Researcher: The target is a phosphopantetheine attachment site protein from Planctomycetales, possibly a single domain, and the binder is a 77-residue minibinder.

Target: MVDGTFVSESTVNAMNDETTSSPDTSQPPTRSSAEIQNWLLDKLAEELEIDRSQIQVNEPILAQGIDSMHVVAIVAQLEDWLGIRFSSNPLEDYPSIEALSQSLGANDEPG

Starting binder: PPPLPPAARERRMREVAAELKAEAARLVRRGEGSLENLLRLFRRAREATPPHVLNEFPKLPPFMDVYKFARDLKAAQ

This is the structural model for those sequences.
Amino acid sequence: MVDGTFVSESTVNAMNDETTSSPDTSQPPTRSSAEIQNWLLDKLAEELEIDRSQIQVNEPILAQGIDSMHVVAIVAQLEDWLGIRFSSNPLEDYPSIEALSQSLGANDEPG
Amino acid sequence: PPPLPPAARERRMREVAAELKAEAARLVRRGEGSLENLLRLFRRAREATPPHVLNEFPKLPPFMDVYKFARDLKAAQ
């Protein structure tokens, strides 16, 4: 419990959710599939100006009404956010939000 | 409009990509290679190019290829 050199407690830190090290976990590729899926849903909902609940995570992103420039925008932002570089168009290999997020997730979360 | 033959379509996409790469390189060298500026450049190119050439979504070589070129050029600076 002395984890913290204490901190000051854990208490002062009533929430103790200060993950001071989170921003520096070095490479962003450590994000979970669920986190990536939520991020993609937010981006798609923003681009389509619709509610996230209307987006089908298991259907091709390209079939849901976005144009080719929006795809580049989403892919580019995804690369920047995750700190990775796609060598080809990822939507050709992983066309749905679900497939793409699962392929990119660094976690071992079962789902 | 009628679709281009496959070879002519690939050639046109390559030509558009080369033009866009030159413009994107100019933006990047000036420190203006942000995603927003690249997308603005792509919008201009779309207005100057028949939509069906640029709307072959599974084959987005002009825009995706230019984006990757600019991304790599920025990383080299």
């Amino acid at each position: 419990m002395v984890d913290g050199t204490f901190v000051s407690e854990s208490t002062v830190n009533a929430m103790n959710d200060e993950t001071t090290s989170s921003p520096d976990t070095s490479q962003p590729p450590t994000r979970s599939s669920a986190e990536i899926q939520n991020w993609l849903l937010d981006k798609l909902a923003e681009e389509l100006e619709i509610d996230r609940s209307q987006i089908q995570v298991n259907e091709p992103i390209l079939a849901q009404g976005i144009d080719s420039m929006h795809v580049v925008a989403i892919v580019a932002q995804l690369e920047d956010w995750l700190g990775i570089r796609f060598s080809s168009n990822p939507l050709e290999d992983y066309p749905s939000i679900e497939a793409l997020s699962q392929s990119l997730g660094a976690n071992d979360e079962p789902g | 409009p009628p679709p281009l033959p496959p070879a002519a379509r690939e050639r046109r996409m390559r030509e558009v990509a080369a033009e866009l790469k030159a413009e994107a390189a100019r933006l990047v060298r000036r420190g203006e290679g942000s995603l927003e500026n690249l997308l603005r450049l792509f919008r201009r190119a779309r207005e100057a190019t028949p939509p069906h050439v640029l709307n072959e979504f599974p084959k987005l070589p002009p825009f995706m290829d230019v984006y990757k070129f600019a991304r790599d050029l920025k990383a080299a600076q």

Where do they meet?

Modeller: Binder helices 2 and 3 cover the target's helical stretch from Ser68 to Glu79 and nearby loops. Every structure and binding effect here is computed, not measured. Each variant carries replacements in the binder and is compared with the incumbent, the best design so far.

Researcher: Loop residues Leu54 and Asn55 make no steady contact, while Arg71 in helix 3 salt-bridges the target's Glu79, lies against its Arg85 and hydrogen-bonds its Phe86 backbone. Are L54R, N55R and R71D likely to reinforce the interaction?

Modeller: No, they likely undermine it severely, and no reliable pose emerges. Aspartate would face the target's Glu79 with a like charge, though the loop changes may contribute.

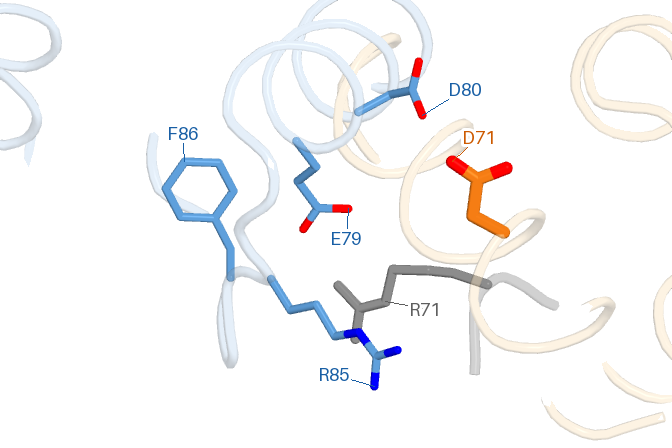
R71D overlaid on the earlier pose near the target's Glu79, Arg85 and Phe86, with old side chain gray, new orange and target blue. Throughout, dashed lines are the polar contacts of just the one model drawn; only those that persist from model to model count as bonds in the text.

Researcher: Phe57 in helix 3 grazes the target's Ser68. If built, would the F57E variant beat the incumbent?

Modeller: Most likely, yes, and it becomes the incumbent. Glu57 also only grazes that serine, so contacts don't explain the gain; glutamate may better suit an exposed position.

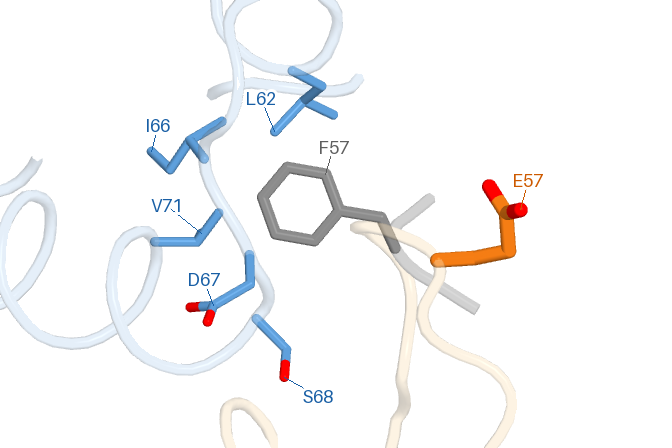
F57E near the target's Leu62, Asp67 and Ser68.

Researcher: Leu35 in helix 2 rests on the target's Ala76, and Pro58 in helix 3 brushes its Leu62. Do L35F and P58M affect binding?

Modeller: Yes, they're predicted to weaken it greatly, leaving no dependable pose. Phenylalanine may crowd the target's helix, but either replacement could be responsible.

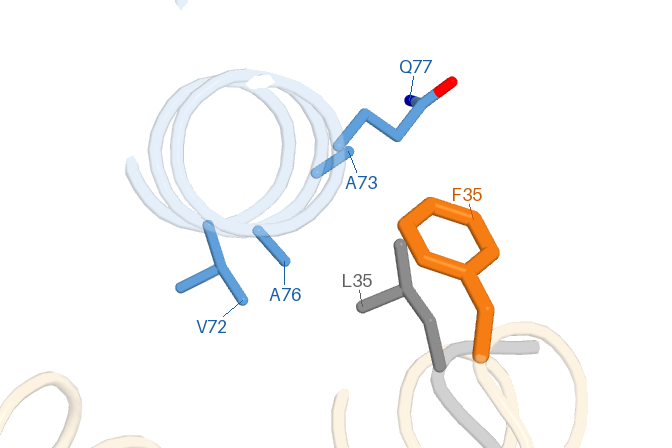
L35F overlaid on the earlier pose near the target's Ala73 and Ala76.

Researcher: Leu35 and Arg71 have those same partners, and Asp72 skims the target's Arg85. Do L35H, R71K and D72L strengthen or weaken the complex?

Modeller: They weaken it sharply in the prediction, with no trustworthy pose. Lysine keeps the charge but lacks arginine's branched hydrogen-bonding tip, one possible cause among these changes.

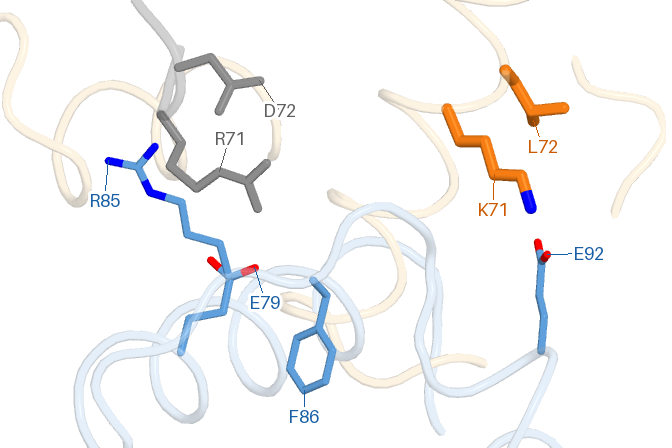
R71K and D72L overlaid on the earlier pose near the target's Glu79 and Arg85.

Researcher: Tyr67 in helix 3 lies on the target's Val72, Ala76 and Glu79, hydrogen-bonding the last. Would Y67F be a gain or a loss?

Modeller: A large predicted loss. Phe67 keeps the valine and alanine but loses the glutamate, and the binder's Leu60 and Lys68 lose contacts too. Only a hydroxyl is removed, so its hydrogen bond probably helps seat the helix.

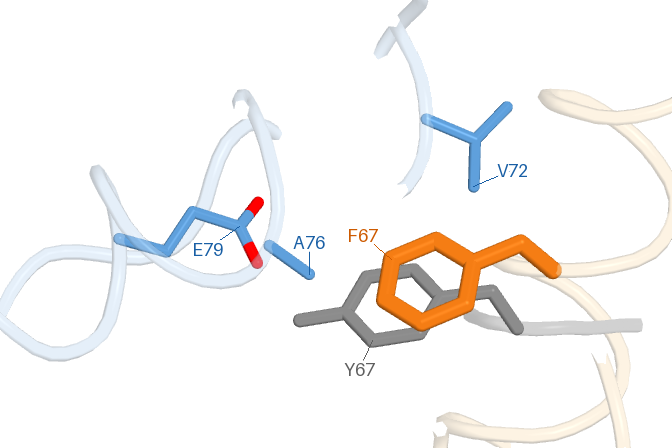
Y67F beside the target's Val72, Ala76 and Glu79.

Researcher: Leu35 touches the target's Ala76; in helix 3, Glu56 has no steady partner and Leu60 meets the target's Ser68. How do L35F, E56L and L60M alter recognition?

Modeller: Modelled recognition worsens greatly, and the pose is uncertain. L35F recurs in a large loss, which makes it suspect, but it is never alone.

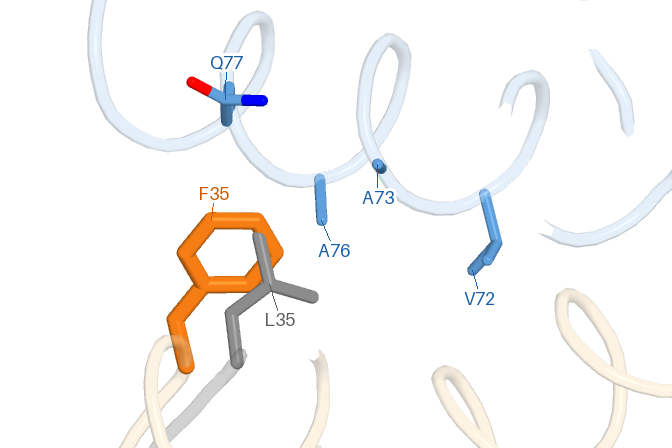
L35F near the target's Ala73, Ala76 and Gln77.

Researcher: Val16 in helix 1 and Pro61 in helix 3 lack steady contacts, while Lys68 hydrogen-bonds the target's Ser87 backbone. Are V16L, P61S and K68I likely to reinforce binding?

Modeller: Yes, likely so, and all enter the incumbent. Leu16 and Ser61 stay clear, while Ile68 settles against the target's Ser88. The binder's Glu56 gains the target's Ser68 as Leu60 loses it, and Pro58 reaches the target's Asn89 and Leu91. Helix 3 may sit better, though no single replacement earns the credit.

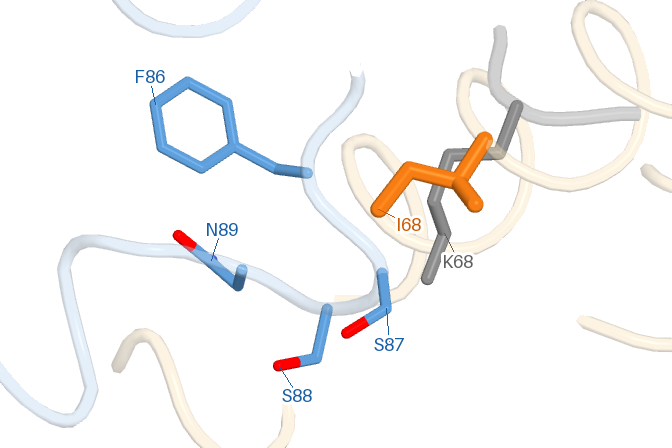
K68I beside the target's Ser87 and Ser88.

Researcher: In helix 2, Leu35 meets the target's Ala76 and Phe42 its Met69, while Arg71 holds its Glu79, Arg85 and Phe86. Would a variant with L35N, F42L and R71Y beat the incumbent?

Modeller: Probably not; it would fall far short. Leu42 keeps its partner, but Asn35 only brushes the target's Ala76 and Asp80. Tyr71 hydrogen-bonds the target's Arg85 yet gives up the salt bridge. Lost packing and charge pairing may both matter.

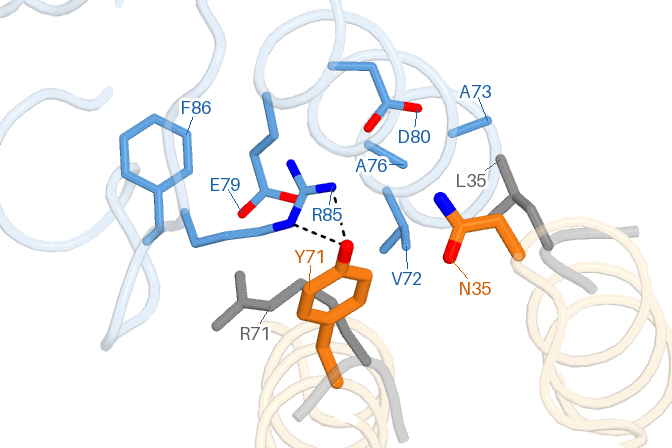
R71Y and L35N near the target's Ala76, Glu79 and Arg85.

Researcher: In helix 3, Met64 nestles among the target's Val71, Val72, Val75 and Asn89, and Ala75 grazes its Arg85. Do M64Y and A75L affect binding?

Modeller: Yes, predicted binding weakens greatly. Tyr64 hydrogen-bonds the target's Glu79 and Leu75 leans on its Arg85, but Tyr64 loses the target's Val71 and Glu56 loses its Ser68. The bulkier pair may shift the helix.

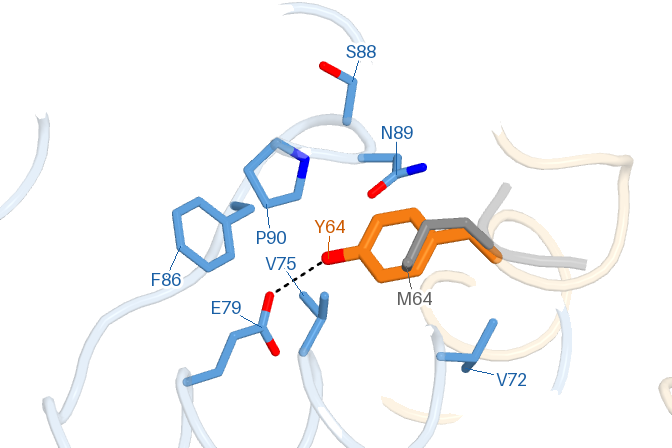
M64Y among the target's Val72, Val75, Glu79 and Asn89.

Researcher: Arg46 in helix 2 salt-bridges the target's Asp67 and touches its Met69. Does R46G strengthen or weaken the complex?

Modeller: It's predicted to weaken it. Gly46 holds neither partner. The missing charge pair probably matters, and glycine may also loosen the helix.

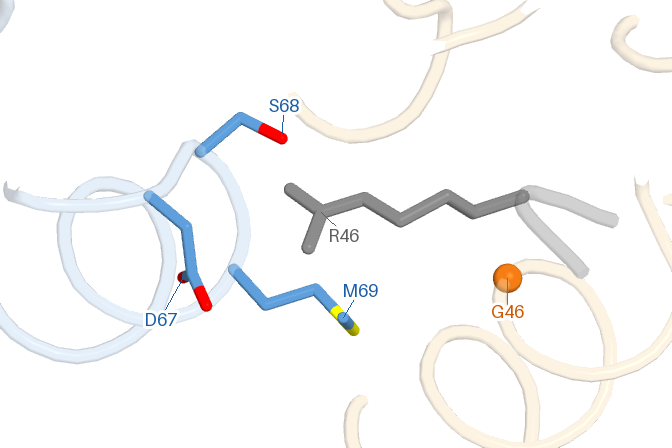
R46G near the target's Asp67 and Met69.

Researcher: Asp65 in helix 3 has no steady contact. Would D65E be a gain or a loss?

Modeller: Neither, by prediction, so the incumbent stays. The longer acid also finds no partner.

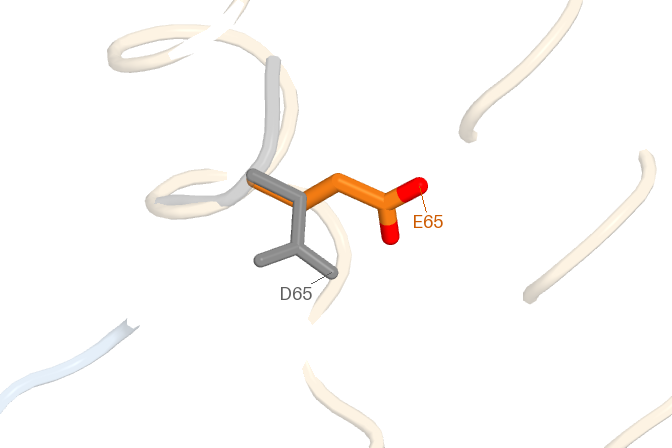
D65E, with no target residue close enough to draw.

Researcher: Tyr67 still meets the target's Val72, Ala76 and Glu79. How does Y67K alter recognition?

Modeller: Predicted recognition worsens greatly, without a credible pose. Lysine could pair with the glutamate, but presumably can't replace a ring lying on the nonpolar patch.

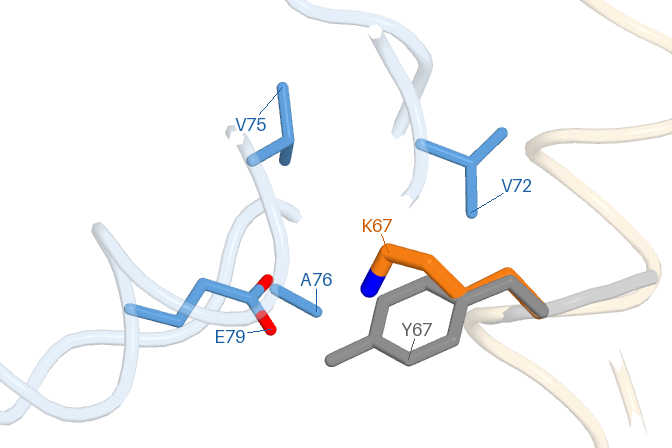
Y67K overlaid on the earlier pose near the target's Val72, Ala76 and Glu79.

Researcher: Pro58 now touches the target's Leu62, Leu91 and Glu92, with a backbone hydrogen bond to its Asn89; Lys74 in helix 3 has no steady partner. Are P58D and K74R likely to reinforce the interaction?

Modeller: Yes, likely so, and both join the incumbent. Neither new residue makes steady contact. Elsewhere some packing is lost, while Phe42 gains the target's Val72, and Arg46 and Glu56 press against its Asp67. The effect may be indirect; the contacts leave it unexplained.

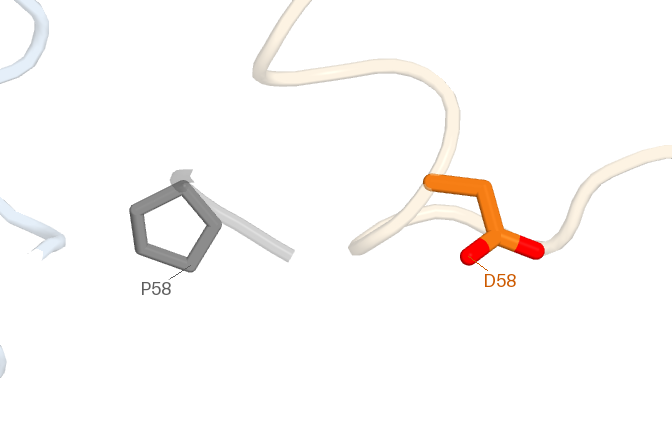
P58D with the old binder overlaid on the new pose and no target residue close enough to draw.

Researcher: Asp65 remains unpartnered. Would the D65N variant beat the incumbent?

Modeller: Probably not; they'd be about even. Asn65 also makes no steady contact, so charge here seems unimportant.

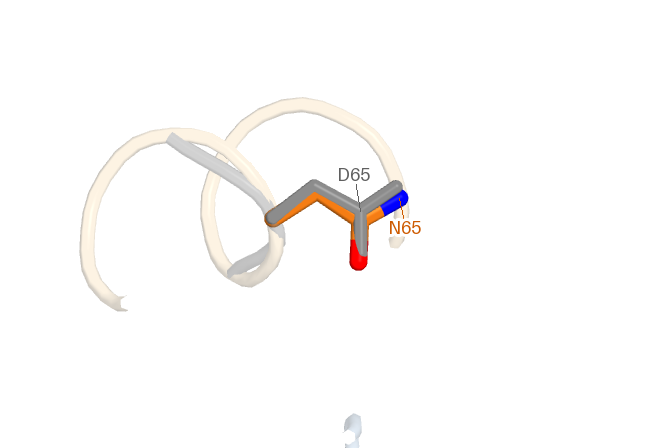
D65N, with no target residue close enough to draw.

Researcher: Tyr67 and Arg71 both hold the target's Glu79, by hydrogen bond and salt bridge respectively. Do Y67H and R71L affect binding?

Modeller: Yes, they're predicted to weaken it greatly. His67 keeps the hydrogen bond and the target's Val72 and Ala76, whereas Leu71 merely skims its Glu79 and Arg85. That points toward the lost arginine, though the smaller ring may contribute.

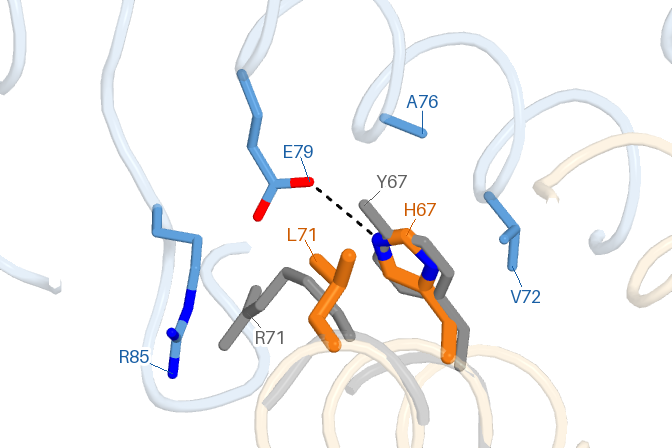
Y67H and R71L near the target's Val72, Glu79 and Arg85, with the old binder overlaid on the new pose.

Researcher: Glu56 hydrogen-bonds the side chain and backbone of the target's Ser68, despite its like-charged Asp67 nearby, and Ile68 rests on its Ser88. Do E56D and I68V strengthen or weaken the complex?

Modeller: They weaken it sharply in the model. Asp56 loses steady contact, and Val68 only grazes the target's Phe86 and Ser87. Each is a carbon shorter, suggesting that reach matters at one or both positions.

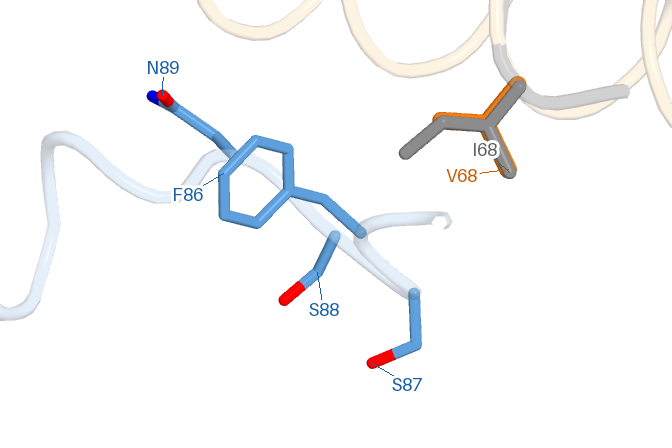
I68V near the target's Phe86, Ser87 and Ser88.

Researcher: In helix 2, Leu39 covers the target's Met69, Val72 and Ala73, Phe42 meets its Val72, and Arg43 its Met69. Would L39E, F42W and R43M be a gain or a loss?

Modeller: A large predicted loss. All the new side chains touch only the target's Met69, and Leu35 loses its Ala76. A charge on this nonpolar patch, a larger ring, or both may displace the helix.

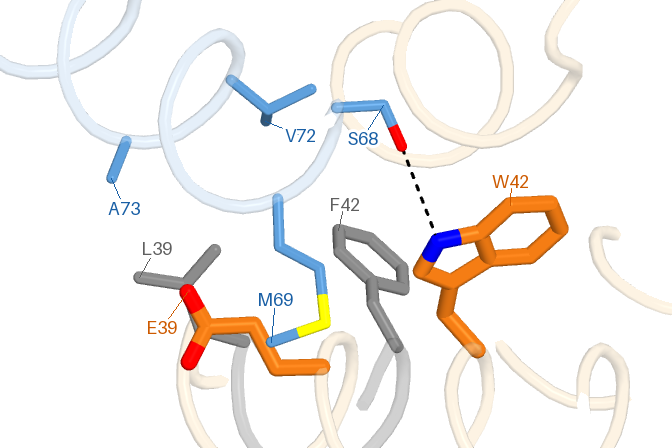
L39E and F42W near the target's Met69, Val72 and Ala73.

Researcher: Which design comes out best?

Modeller: The one carrying V16L, F57E, P58D, P61S, K68I and K74R, which has a confident modelled interface and is predicted to bind far better than the start.

Final binder: PPPLPPAARERRMRELAAELKAEAARLVRRGEGSLENLLRLFRRAREATPPHVLNEEDKLSPFMDVYIFARDLRAAQ

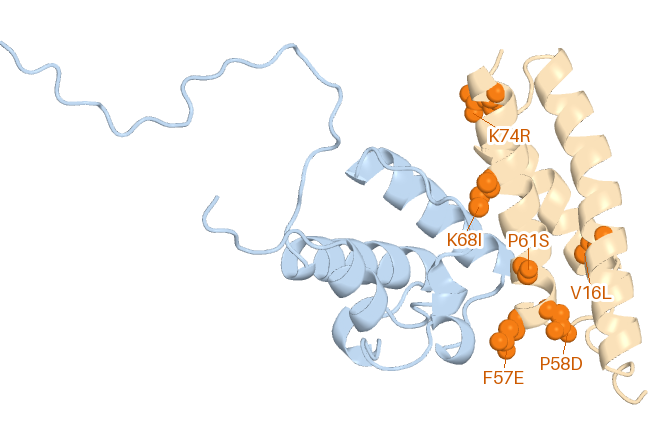
The final complex, with target pale blue, binder pale orange and side chains that differ from the start as orange spheres.

Researcher: What does this target want from a binder?

Modeller: The predictions favor nonpolar side chains, the binder's Leu35, Leu39, Phe42, Leu60 and Met64, over the target's patch around Met69, Val72 and Ala76. Polar anchors flank them: Tyr67 and Arg71 on the target's Glu79, Arg46 on its Asp67, and Glu56 on its Ser68, with Ile68 reaching its Ser88. Single replacements support Tyr67 and Arg46 most directly, and prefer glutamate to phenylalanine at binder position 57; the rest is inferred from contacts and combined changes. Binder position 65 tolerates similar polar residues. The predictions suggest avoiding extra bulk or charge on the nonpolar patch, shortening side chains that must reach the target, and removing the partners of its Asp67 and Glu79.